# Mutating a minibinder against an Xre/MbcA/ParS-like protein

The target is an antitoxin Xre/MbcA/ParS-like toxin-binding domain-containing protein from Gammaproteobacteria, and the sequence shown may be just one domain of it.

Target sequence: MNIRDGLPASRLAEFESTVSRVPAMLNILELRSSGARPAYRQATETLALTLLTFGTPDEARHYLHKRTSRLAGTTPLACIKDSDASCEMVIEDLFRIIEGYVF

Starting binder, 77 residues: SRRPSAAENRERYGLLRFLTLVAYAKDDEQARIIREAFEEAVASADDPAEAFLERLRERGIDPDEDEDLRRAVFERP

In silico complex, binder last:
Amino acid sequence: MNIRDGLPASRLAEFESTVSRVPAMLNILELRSSGARPAYRQATETLALTLLTFGTPDEARHYLHKRTSRLAGTTPLACIKDSDASCEMVIEDLFRIIEGYVF
Amino acid sequence: SRRPSAAENRERYGLLRFLTLVAYAKDDEQARIIREAFEEAVASADDPAEAFLERLRERGIDPDEDEDLRRAVFERP
């Protein structure tokens, strides 16, 4: 699924802003003061989508760390760390949550 | 001008707080430790990011030790 096609235009700017900032913040967190590489990864986009979906860092963290049968007993965070294919599973799960919200 | 307030620093570094919680907060106790370190750092420091990292280390959370999230973001094709 293409994340950008699934987001309303009103949410897209916030999503892109978060995507652009994740690598720089991870470099700070990992004590890397130089040479932030561009984000290539579905992992970055999946993290940004998670924060956008839940709206608060604490709720996003709870989701990412909770084991679920929808992900074969693993956590969304483990899926994000594992592969782009498992990121797709998390992206699909997040859109099910988003589409379940009442406007 | 004036030095940033705690509220301004909290906004500026909110994503850093989130990523730290994601990387290291395996349970609510770890999350509490990280949130407390972050609030101390934004309230009292000219360099909140450096203060945050130092307070994490004081509490036994070493940001240099978890490479899995960094690897997923920067190195996996």
């Amino acid at each position: 699924m293409n994340i950008r096609d699934g987001l309303p235009a009103s949410r897209l700017a916030e999503f892109e802003s978060t995507v652009s900032r994740v690598p720089a913040m991870l470099n700070i967190l990992e004590l890397r003061s130089s040479g932030a590489r561009p984000a290539y990864r579905q992992a970055t986009e999946t993290l940004a989508l998670t924060l956008l979906t839940f709206g608060t860092p604490d709720e996003a963290r709870h989701y990412l760390h909770k084991r679920t049968s929808r992900l074969a007993g693993t956590t969304p965070l483990a899926c994000i760390k594992d592969s782009d294919a498992s990121c797709e599973m998390v992206i699909e799960d997040l859109f099910r949550i988003i589409e379940g919200y009442v406007f | 001008s004036r030095r940033p307030s705690a509220a301004e620093n909290r906004e500026r570094y909110g994503l850093l707080r989130f990523l730290t919680l994601v990387a290291y907060a395996k349970d609510d106790e770890q999350a509490r430790i990280i949130r407390e370190a972050f609030e101390e750092a934004v309230a009292s420091a000219d360099d909140p990011a450096e203060a945050f990292l130092e307070r994490l280390r004081e509490r036994g959370i070493d940001p240099d030790e978890d490479e899995d999230l960094r690897r997923a973001v920067f190195e996996r094709p």

The site is mostly helical. It combines nonpolar target residues, including M25, L26, I28, L29, L51 and L64, with charged ones such as D58, R61 and K81. The starting binder meets it mainly through helices 1 and 4.

Every structure here, and every gain or loss, is a computational estimate rather than a measurement. Each candidate is made from, and compared with, the best design so far, called the parent sequence. Mutations always refer to the binder.

## R to L at position 76

What is this mutation in helix 4 likely to do to binding?

Result: Likely diminish it greatly. In the parent sequence, R76 forms a salt bridge with target D84, hydrogen-bonds to the backbone of target I80 and rests against target S83. Leucine can make neither polar interaction, which may be why the candidate has no reliable placement on the target. The mutation is dropped.

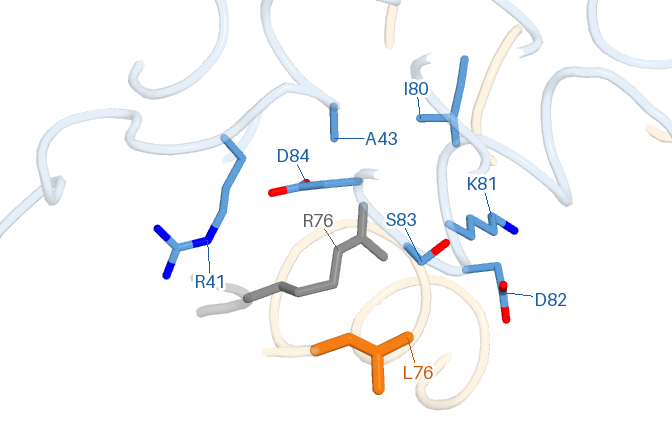
R to L at position 76, overlaid on the parent's pose near target I80, S83 and D84, with the old side chain gray, the new one orange and target residues blue. Dashes in these pictures mark polar contacts in a single prediction; the discussion ignores those that don't recur across predictions.

## Y to F at position 24, A to P at 25, E to Q at 75, P to L at 77

Do these mutations make for a weaker predicted binder?

Result: Yes, a much weaker one. Before the change, Y24 in helix 1 lies against target L29, and the backbone of E75 in helix 4 hydrogen-bonds to target R41. The loop residues touch only lightly, A25 at target R61 and H65, and P77 at target D84. The candidate cannot be positioned with confidence, and no single mutation can be blamed. None is kept.

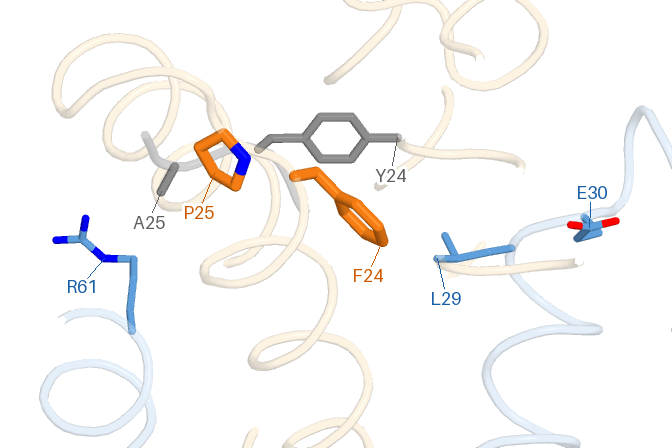
Y to F at position 24 and A to P at 25, with target L29, E30 and R61.

## F to A at position 18, L to Q at 21, L to T at 53, E to D at 75

Should this candidate be considered a downgrade from the parent sequence?

Result: Yes, a large predicted downgrade. In helix 1, F18 nestles among target L51, P57, A60 and L64, while L21 leans on target R61. L53 in helix 3 covers target I28, L29 and L31, and E75 has its backbone bond to target R41. Shrinking one greasy side chain and making two others polar plausibly removes too much buried surface, though the effects cannot be separated. No dependable complex emerges, and the parent sequence stands.

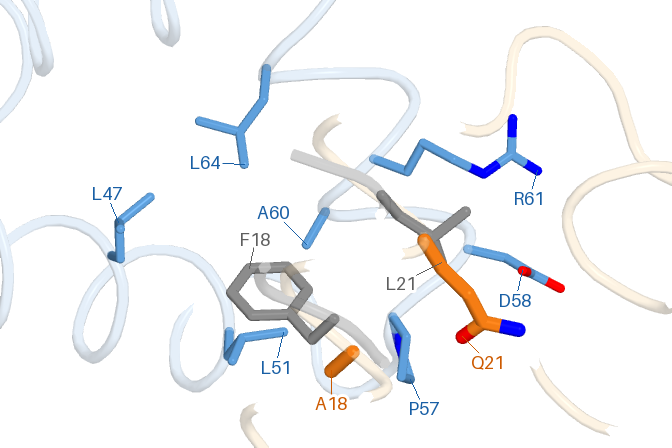
F to A at position 18 and L to Q at 21, with target L51, P57, A60, R61 and L64.

## R to H at position 70

How is this mutation in helix 4 likely to affect binding?

Result: Likely enhance it. R70 touches target E30 and R32, which puts two positive charges close together. H70 keeps both neighbors, adds contact with target L26 and hydrogen-bonds to target N27. Histidine is mostly uncharged at neutral pH, so relief from repulsion and the new bond probably outweigh the loss of a backbone hydrogen bond between binder F74 and target R41. This candidate becomes the parent sequence.

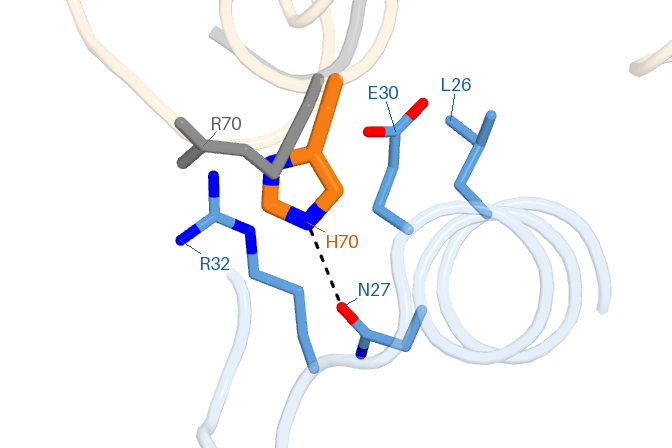
R to H at position 70, with target L26, N27, E30 and R32.

## P to L at position 77

Is the binder predicted to be weaker with leucine as its last residue?

Result: Yes, far weaker. P77 has no consistent contact with the target, yet the leucine version finds no trustworthy binding position. The contacts do not explain this. Proline stays.

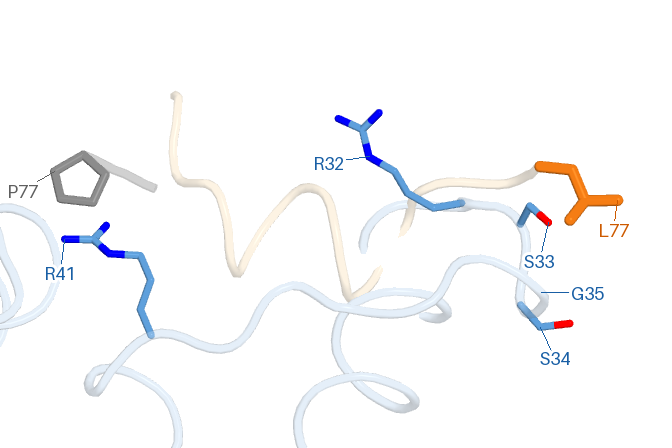
P to L at position 77, overlaid on the parent's pose near target R32, S33, S34, G35 and R41.

## R to Y at position 17

Does this mutation in helix 1 count as a downgrade?

Result: No, a predicted upgrade. R17 forms a salt bridge with target D58 in the starting design, but in the current parent sequence it only grazes target P57 and D58. Y17 lies against P57 and hydrogen-bonds to D58, and binder L21 also gains contact with P57. Tyrosine seems to suit this pair, offering a flat ring to the proline and a hydroxyl to the carboxylate. Y17 is carried forward alongside H70.

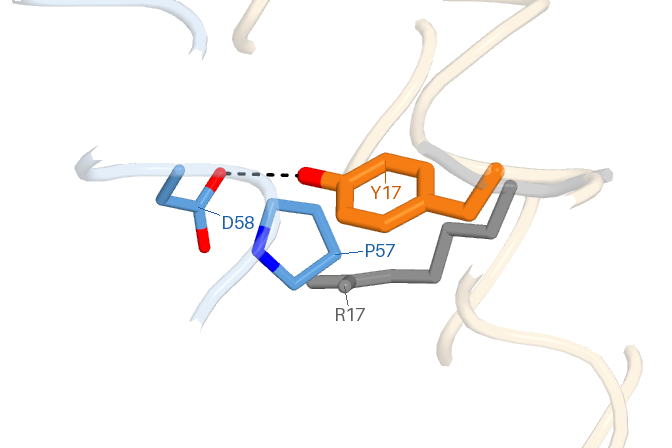
R to Y at position 17, with target P57 and D58.

## L to Y at position 15, L to F at 19, A to S at 25, R to K at 76

What are these mutations likely to do to binding?

Result: Likely diminish it sharply. In helix 1, L15 sits against target T18, R21, V22 and M25, and L19 against target V22, M25 and L26. A25 meets target R61 and makes a backbone hydrogen bond to target H65. R76 engages target Y40, S83 and D84. The larger rings may crowd the target helix, and lysine keeps arginine's charge without its hydrogen-bonding geometry. With no credible complex to inspect, these remain guesses, and all four mutations are discarded.

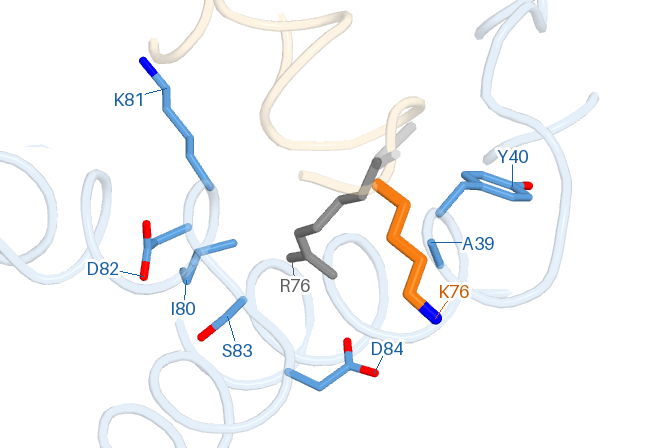
R to K at position 76, with target Y40, S83 and D84.

## R to Q at position 12, A to W at 25, D to N at 64, V to W at 73

Do these mutations weaken predicted binding?

Result: Yes, they weaken it, although several local changes look attractive. Q12 preserves the backbone hydrogen bond to target R21. N64 removes a negative charge beside target E30 and bonds to the backbone of target L31. Where V73 only brushes target A43 and L47, W73 lies against target L26 and L47 and shares a backbone bond with target Y40.

W25 contacts target R61 and H65 but lacks the backbone bond that A25 makes to H65. Binder D28 also loses its salt bridge to target R61, and binder R35 ends up near that same positive charge. These costs may outweigh the gains. The parent sequence is retained.

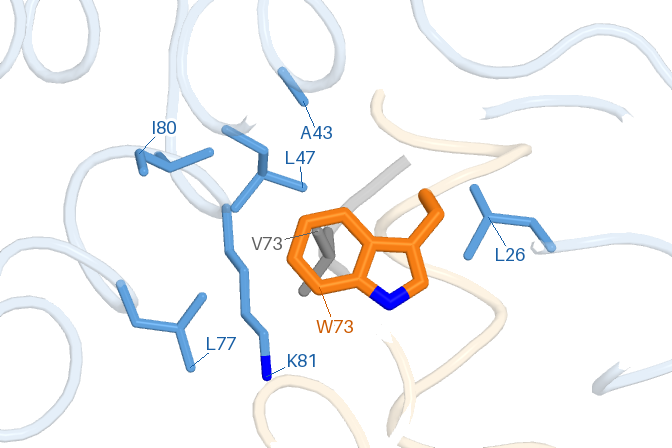
V to W at position 73, with target L26, A43 and L47.

## P to L at position 77, with Y17 present

Should this mutation be considered a downgrade now that the parent sequence carries Y17?

Result: Yes, a large predicted downgrade. P77 still has no steady partner on the target, and the leucine variant again cannot be placed reliably. No lost contact accounts for it, and the mutation is set aside.

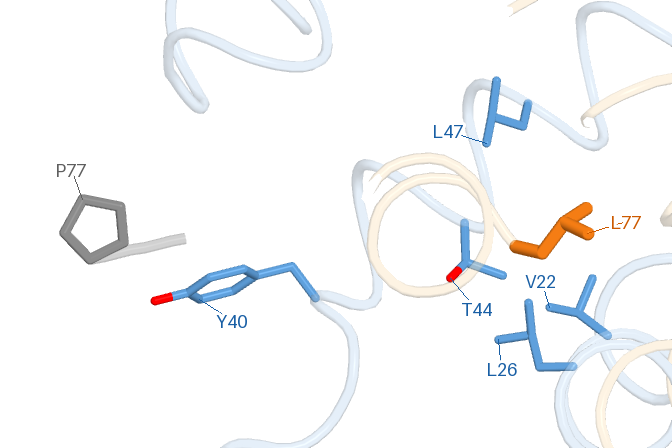
P to L at position 77, overlaid on the parent's pose near target V22, L26, Y40, T44 and L47.

## L to I at position 21, A to I at 72, V to L at 73, F to Q at 74

What effect are these mutations likely to have on binding?

Result: Likely diminish it. I21 meets target P57 and R61 just as L21 does. In helix 4, I72 stays against target K81 and adds a backbone bond to target R41, while L73 fits more fully against target L26, A43, T44 and L47. Q74 keeps phenylalanine's contact with target L26 but loses target A39. Trading a nonpolar ring for an amide could be the cost, but that mutation is not isolated and the contacts otherwise look favorable. Nothing is carried forward.

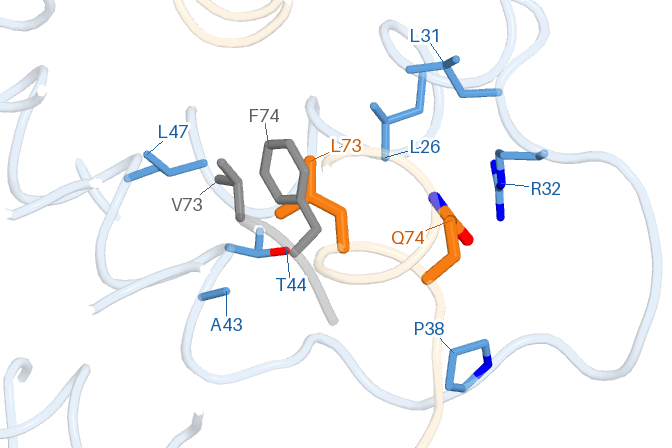
F to Q at position 74 and V to L at 73, with the parent overlaid on the new pose near target L26, A43, T44 and L47.

## V to Y at position 22, A to V at 49, A to Y at 72, R to P at 76

Is this candidate expected to be a weaker binder?

Result: Yes, much weaker. Binder V22 in helix 1 tucks against target L64 and L77, whereas Y22 lies by target P57, D58 and R61, hydrogen-bonding to the last two. V49 keeps the contact with target I28, and Y72 stays by target K81 while adding a backbone bond to target R41. P76 gives up arginine's links to target Y40, S83 and D84 and only skims target A39 and R41.

The whole binder shifts: its L15 leaves target T18, R21 and V22, and its L16 picks up target T18, L47 and A48. Tyrosine may be too large for valine's place, and proline may disturb helix 4. The candidate is dropped.

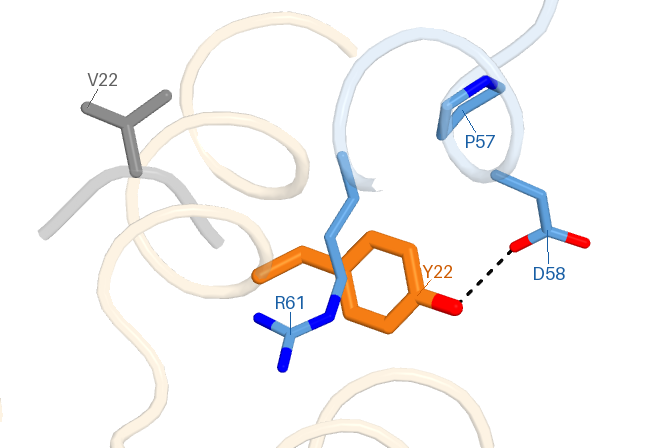
V to Y at position 22, with the parent overlaid on the new pose near target P57, D58 and R61.

## T to I at position 20, L to A at 21, R to L at 76, P to L at 77

Is this combination a downgrade from the parent sequence?

Result: No, a predicted upgrade, and the binder settles into a different position. I20 offers target L29 a fully nonpolar partner in place of threonine. A21 gives up leucine's packing against target P57 and R61, making only glancing contact with target R61 and H65. L76 abandons target Y40, S83 and D84 for target L47. Binder L77 now rests against target L26 and T44, with a backbone bond to target R41.

Elsewhere, binder Y13, V22 and V73 gain target I28, R61 and L29, respectively. Binder L19 loses target L26, binder L53 loses target I28, and the salt bridge from binder R35 to target D58 disappears.

Each terminal leucine fares badly alone in earlier parents, so their fit here probably depends on the accompanying mutations and the shifted pose. No one mutation can take the credit. All four enter the parent sequence.

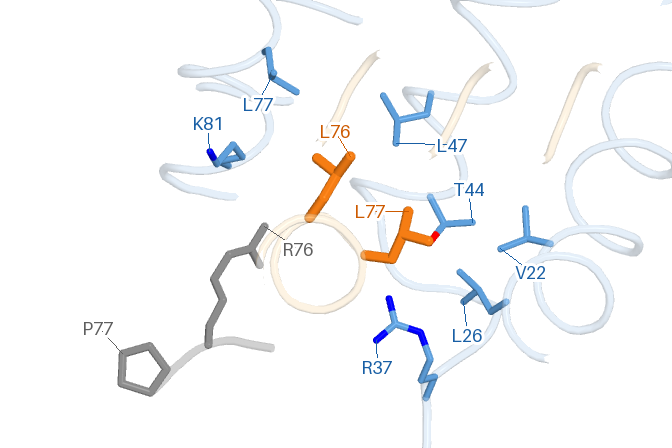
R to L at position 76 and P to L at 77, with the parent overlaid on the new pose near target L26, T44 and L47.

## I to G at position 20

What is glycine here likely to do to binding?

Result: Likely diminish it greatly. Glycine removes the side chain that meets target L29, and it also tends to destabilize helices. Either effect could explain why no convincing complex is found. I20 stays.

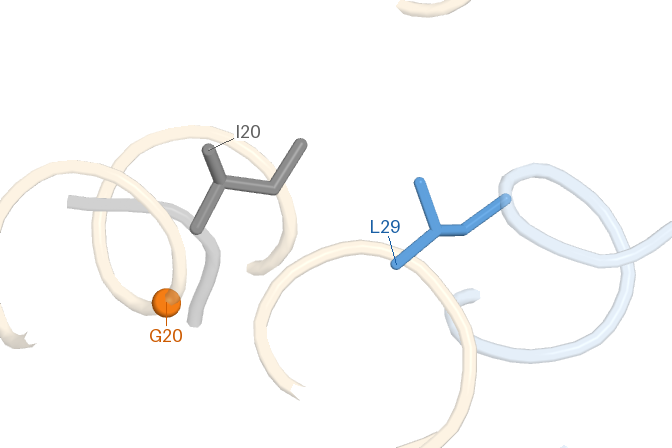
I to G at position 20, overlaid on the parent's pose near target L29.

## I to V at position 20, A to I at 25, D to L at 28, P to A at 63

Do these mutations leave the binder weaker in the predictions?

Result: Yes, far weaker. Valine shortens the side chain facing target L29, and leucine cannot reproduce the salt bridge from D28 in helix 2 to target R61. The loop residues A25 and P63 have only marginal contacts, with target H65 and L29 respectively. The lost charge pair is a reasonable suspect, but the candidate's placement is uncertain and the causes are entangled. None of the mutations is kept.

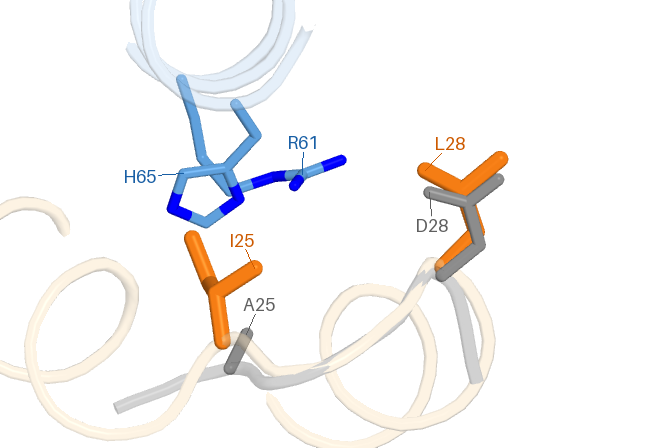
A to I at position 25 and D to L at 28, overlaid on the parent's pose near target R61 and H65.

## D to W at position 28

Should the tryptophan variant be considered a downgrade?

Result: Yes, a large predicted downgrade. A bulky neutral ring replaces the carboxylate paired with target R61, and the binder no longer has a well-defined position. Because this mutation comes alone, it is firmer evidence that the spot suits a small acidic residue, though lost charge and added bulk may both contribute. D28 stays.

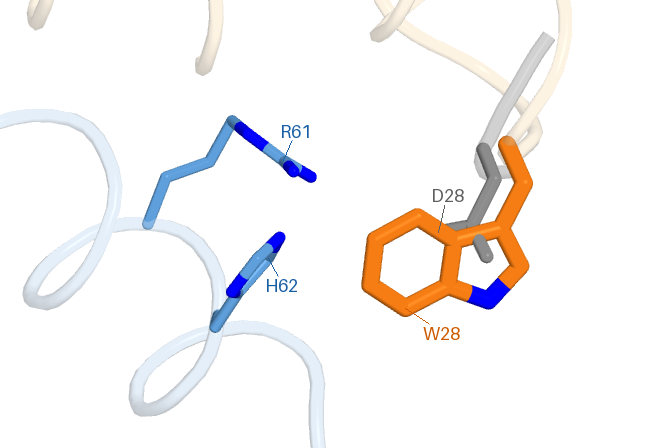
D to W at position 28, with target R61 and H62.

## L to P at position 19

How is proline at this point in helix 1 likely to affect binding?

Result: Likely diminish it severely. L19 now only brushes target V22, M25 and L47, while P19 sits against target M25 and I28 in a shifted complex. New polar links form, including binder D28 to target H62 and binder R35 to target D58. However, binder L15, A49 and V73 lose target V22, I28 and L29, respectively. Proline lacks the backbone NH that a helix relies on, so it probably distorts the main binding helix. The mutation is dropped.

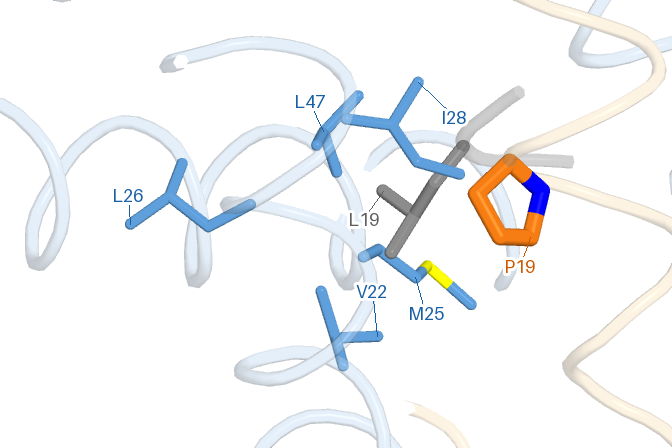
L to P at position 19, with target V22, M25, I28 and L47.

## I to R at position 20

Does arginine here make for a weaker predicted binder?

Result: Yes, a much weaker one, with no reliable binding position. A long, charged side chain replaces isoleucine beside the nonpolar target L29. Arginine is comfortable in helices, so together with the glycine result this suggests that the position needs a compact, uncharged side chain for packing. I20 is retained.

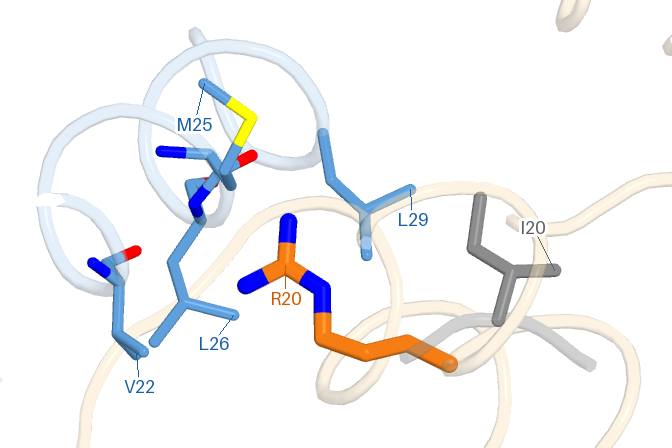
I to R at position 20, overlaid on the parent's pose near target V22, M25, L26 and L29.

## Y to G at position 13, G to S at 14, L to A at 15, F to H at 18

Do these mutations in helix 1 amount to a downgrade?

Result: Yes, a large predicted downgrade. In the parent sequence, Y13 meets target I28, G14 just reaches target P57, and L15 spans target T18, R21, V22 and M25. F18 is surrounded by target L47, L51, P57, A60 and L64. The candidate strips back two packing side chains and puts a polar ring in that nonpolar hollow. Their combined effect plausibly explains why it cannot be placed with confidence, and the parent sequence stands.

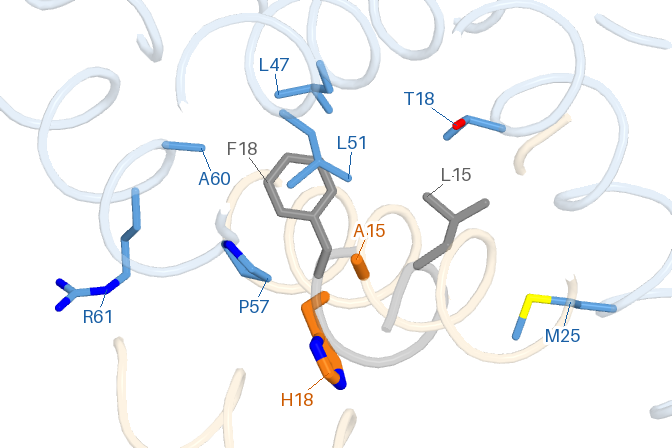
L to A at position 15 and F to H at 18, with target T18, M25, L47, L51, P57 and A60.

## What this target wants from a binder

The best design overall carries R to Y at position 17, T to I at 20, L to A at 21, R to H at 70, R to L at 76 and P to L at 77. It is predicted to be far better than the start, and its interface is modelled with confidence.

Final sequence: SRRPSAAENRERYGLLYFLIAVAYAKDDEQARIIREAFEEAVASADDPAEAFLERLRERGIDPDEDEDLHRAVFELL

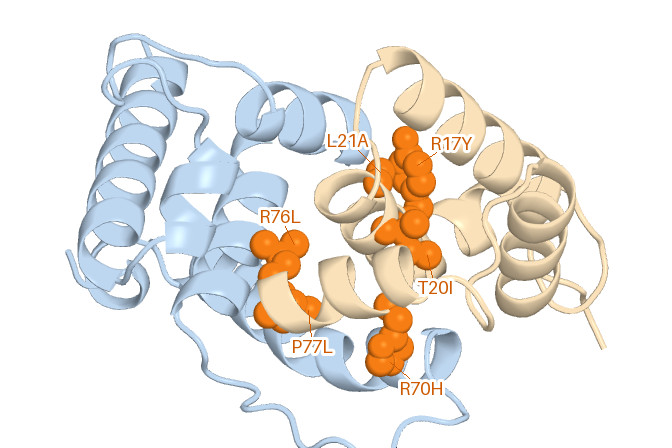
The whole final complex, with the target pale blue, the binder pale orange and side chains that differ from the start as orange spheres.

The predictions favor an unbroken helix 1 with a largely nonpolar face. Binder L15 and L16 cover the target helix around M25, and binder Y13 and I20 meet target I28 and L29. Binder F18 fills the hollow lined by target L47, L51, P57, A60 and L64, while the compact binder V22 fits against target R61, L64 and L77. Of these, only position 20 is tested alone, so the case for the others rests on contacts and grouped mutations.

Beside that face, the predictions favor specific polar partners: tyrosine at binder position 17 for target P57 and D58, and aspartate at 28 for target R61. Histidine is preferred over arginine at 70 when that position lies near target R32, although H70 is not among the final pose's main contacts.

The favored chemistry at the binder's tail depends on the pose. Arginine at 76 suits the earlier placement near target D84. In the final one, leucines at 76 and 77 suit target L47, L26 and T44, but they help only as part of a set that includes I20 and A21.

The predictions disfavor proline at binder position 19, glycine or arginine at 20, and a bulky neutral residue at 28. Combinations that shrink the nonpolar anchors of helix 1 or make them polar also fare poorly, and extra local contacts are no assurance of better predicted binding.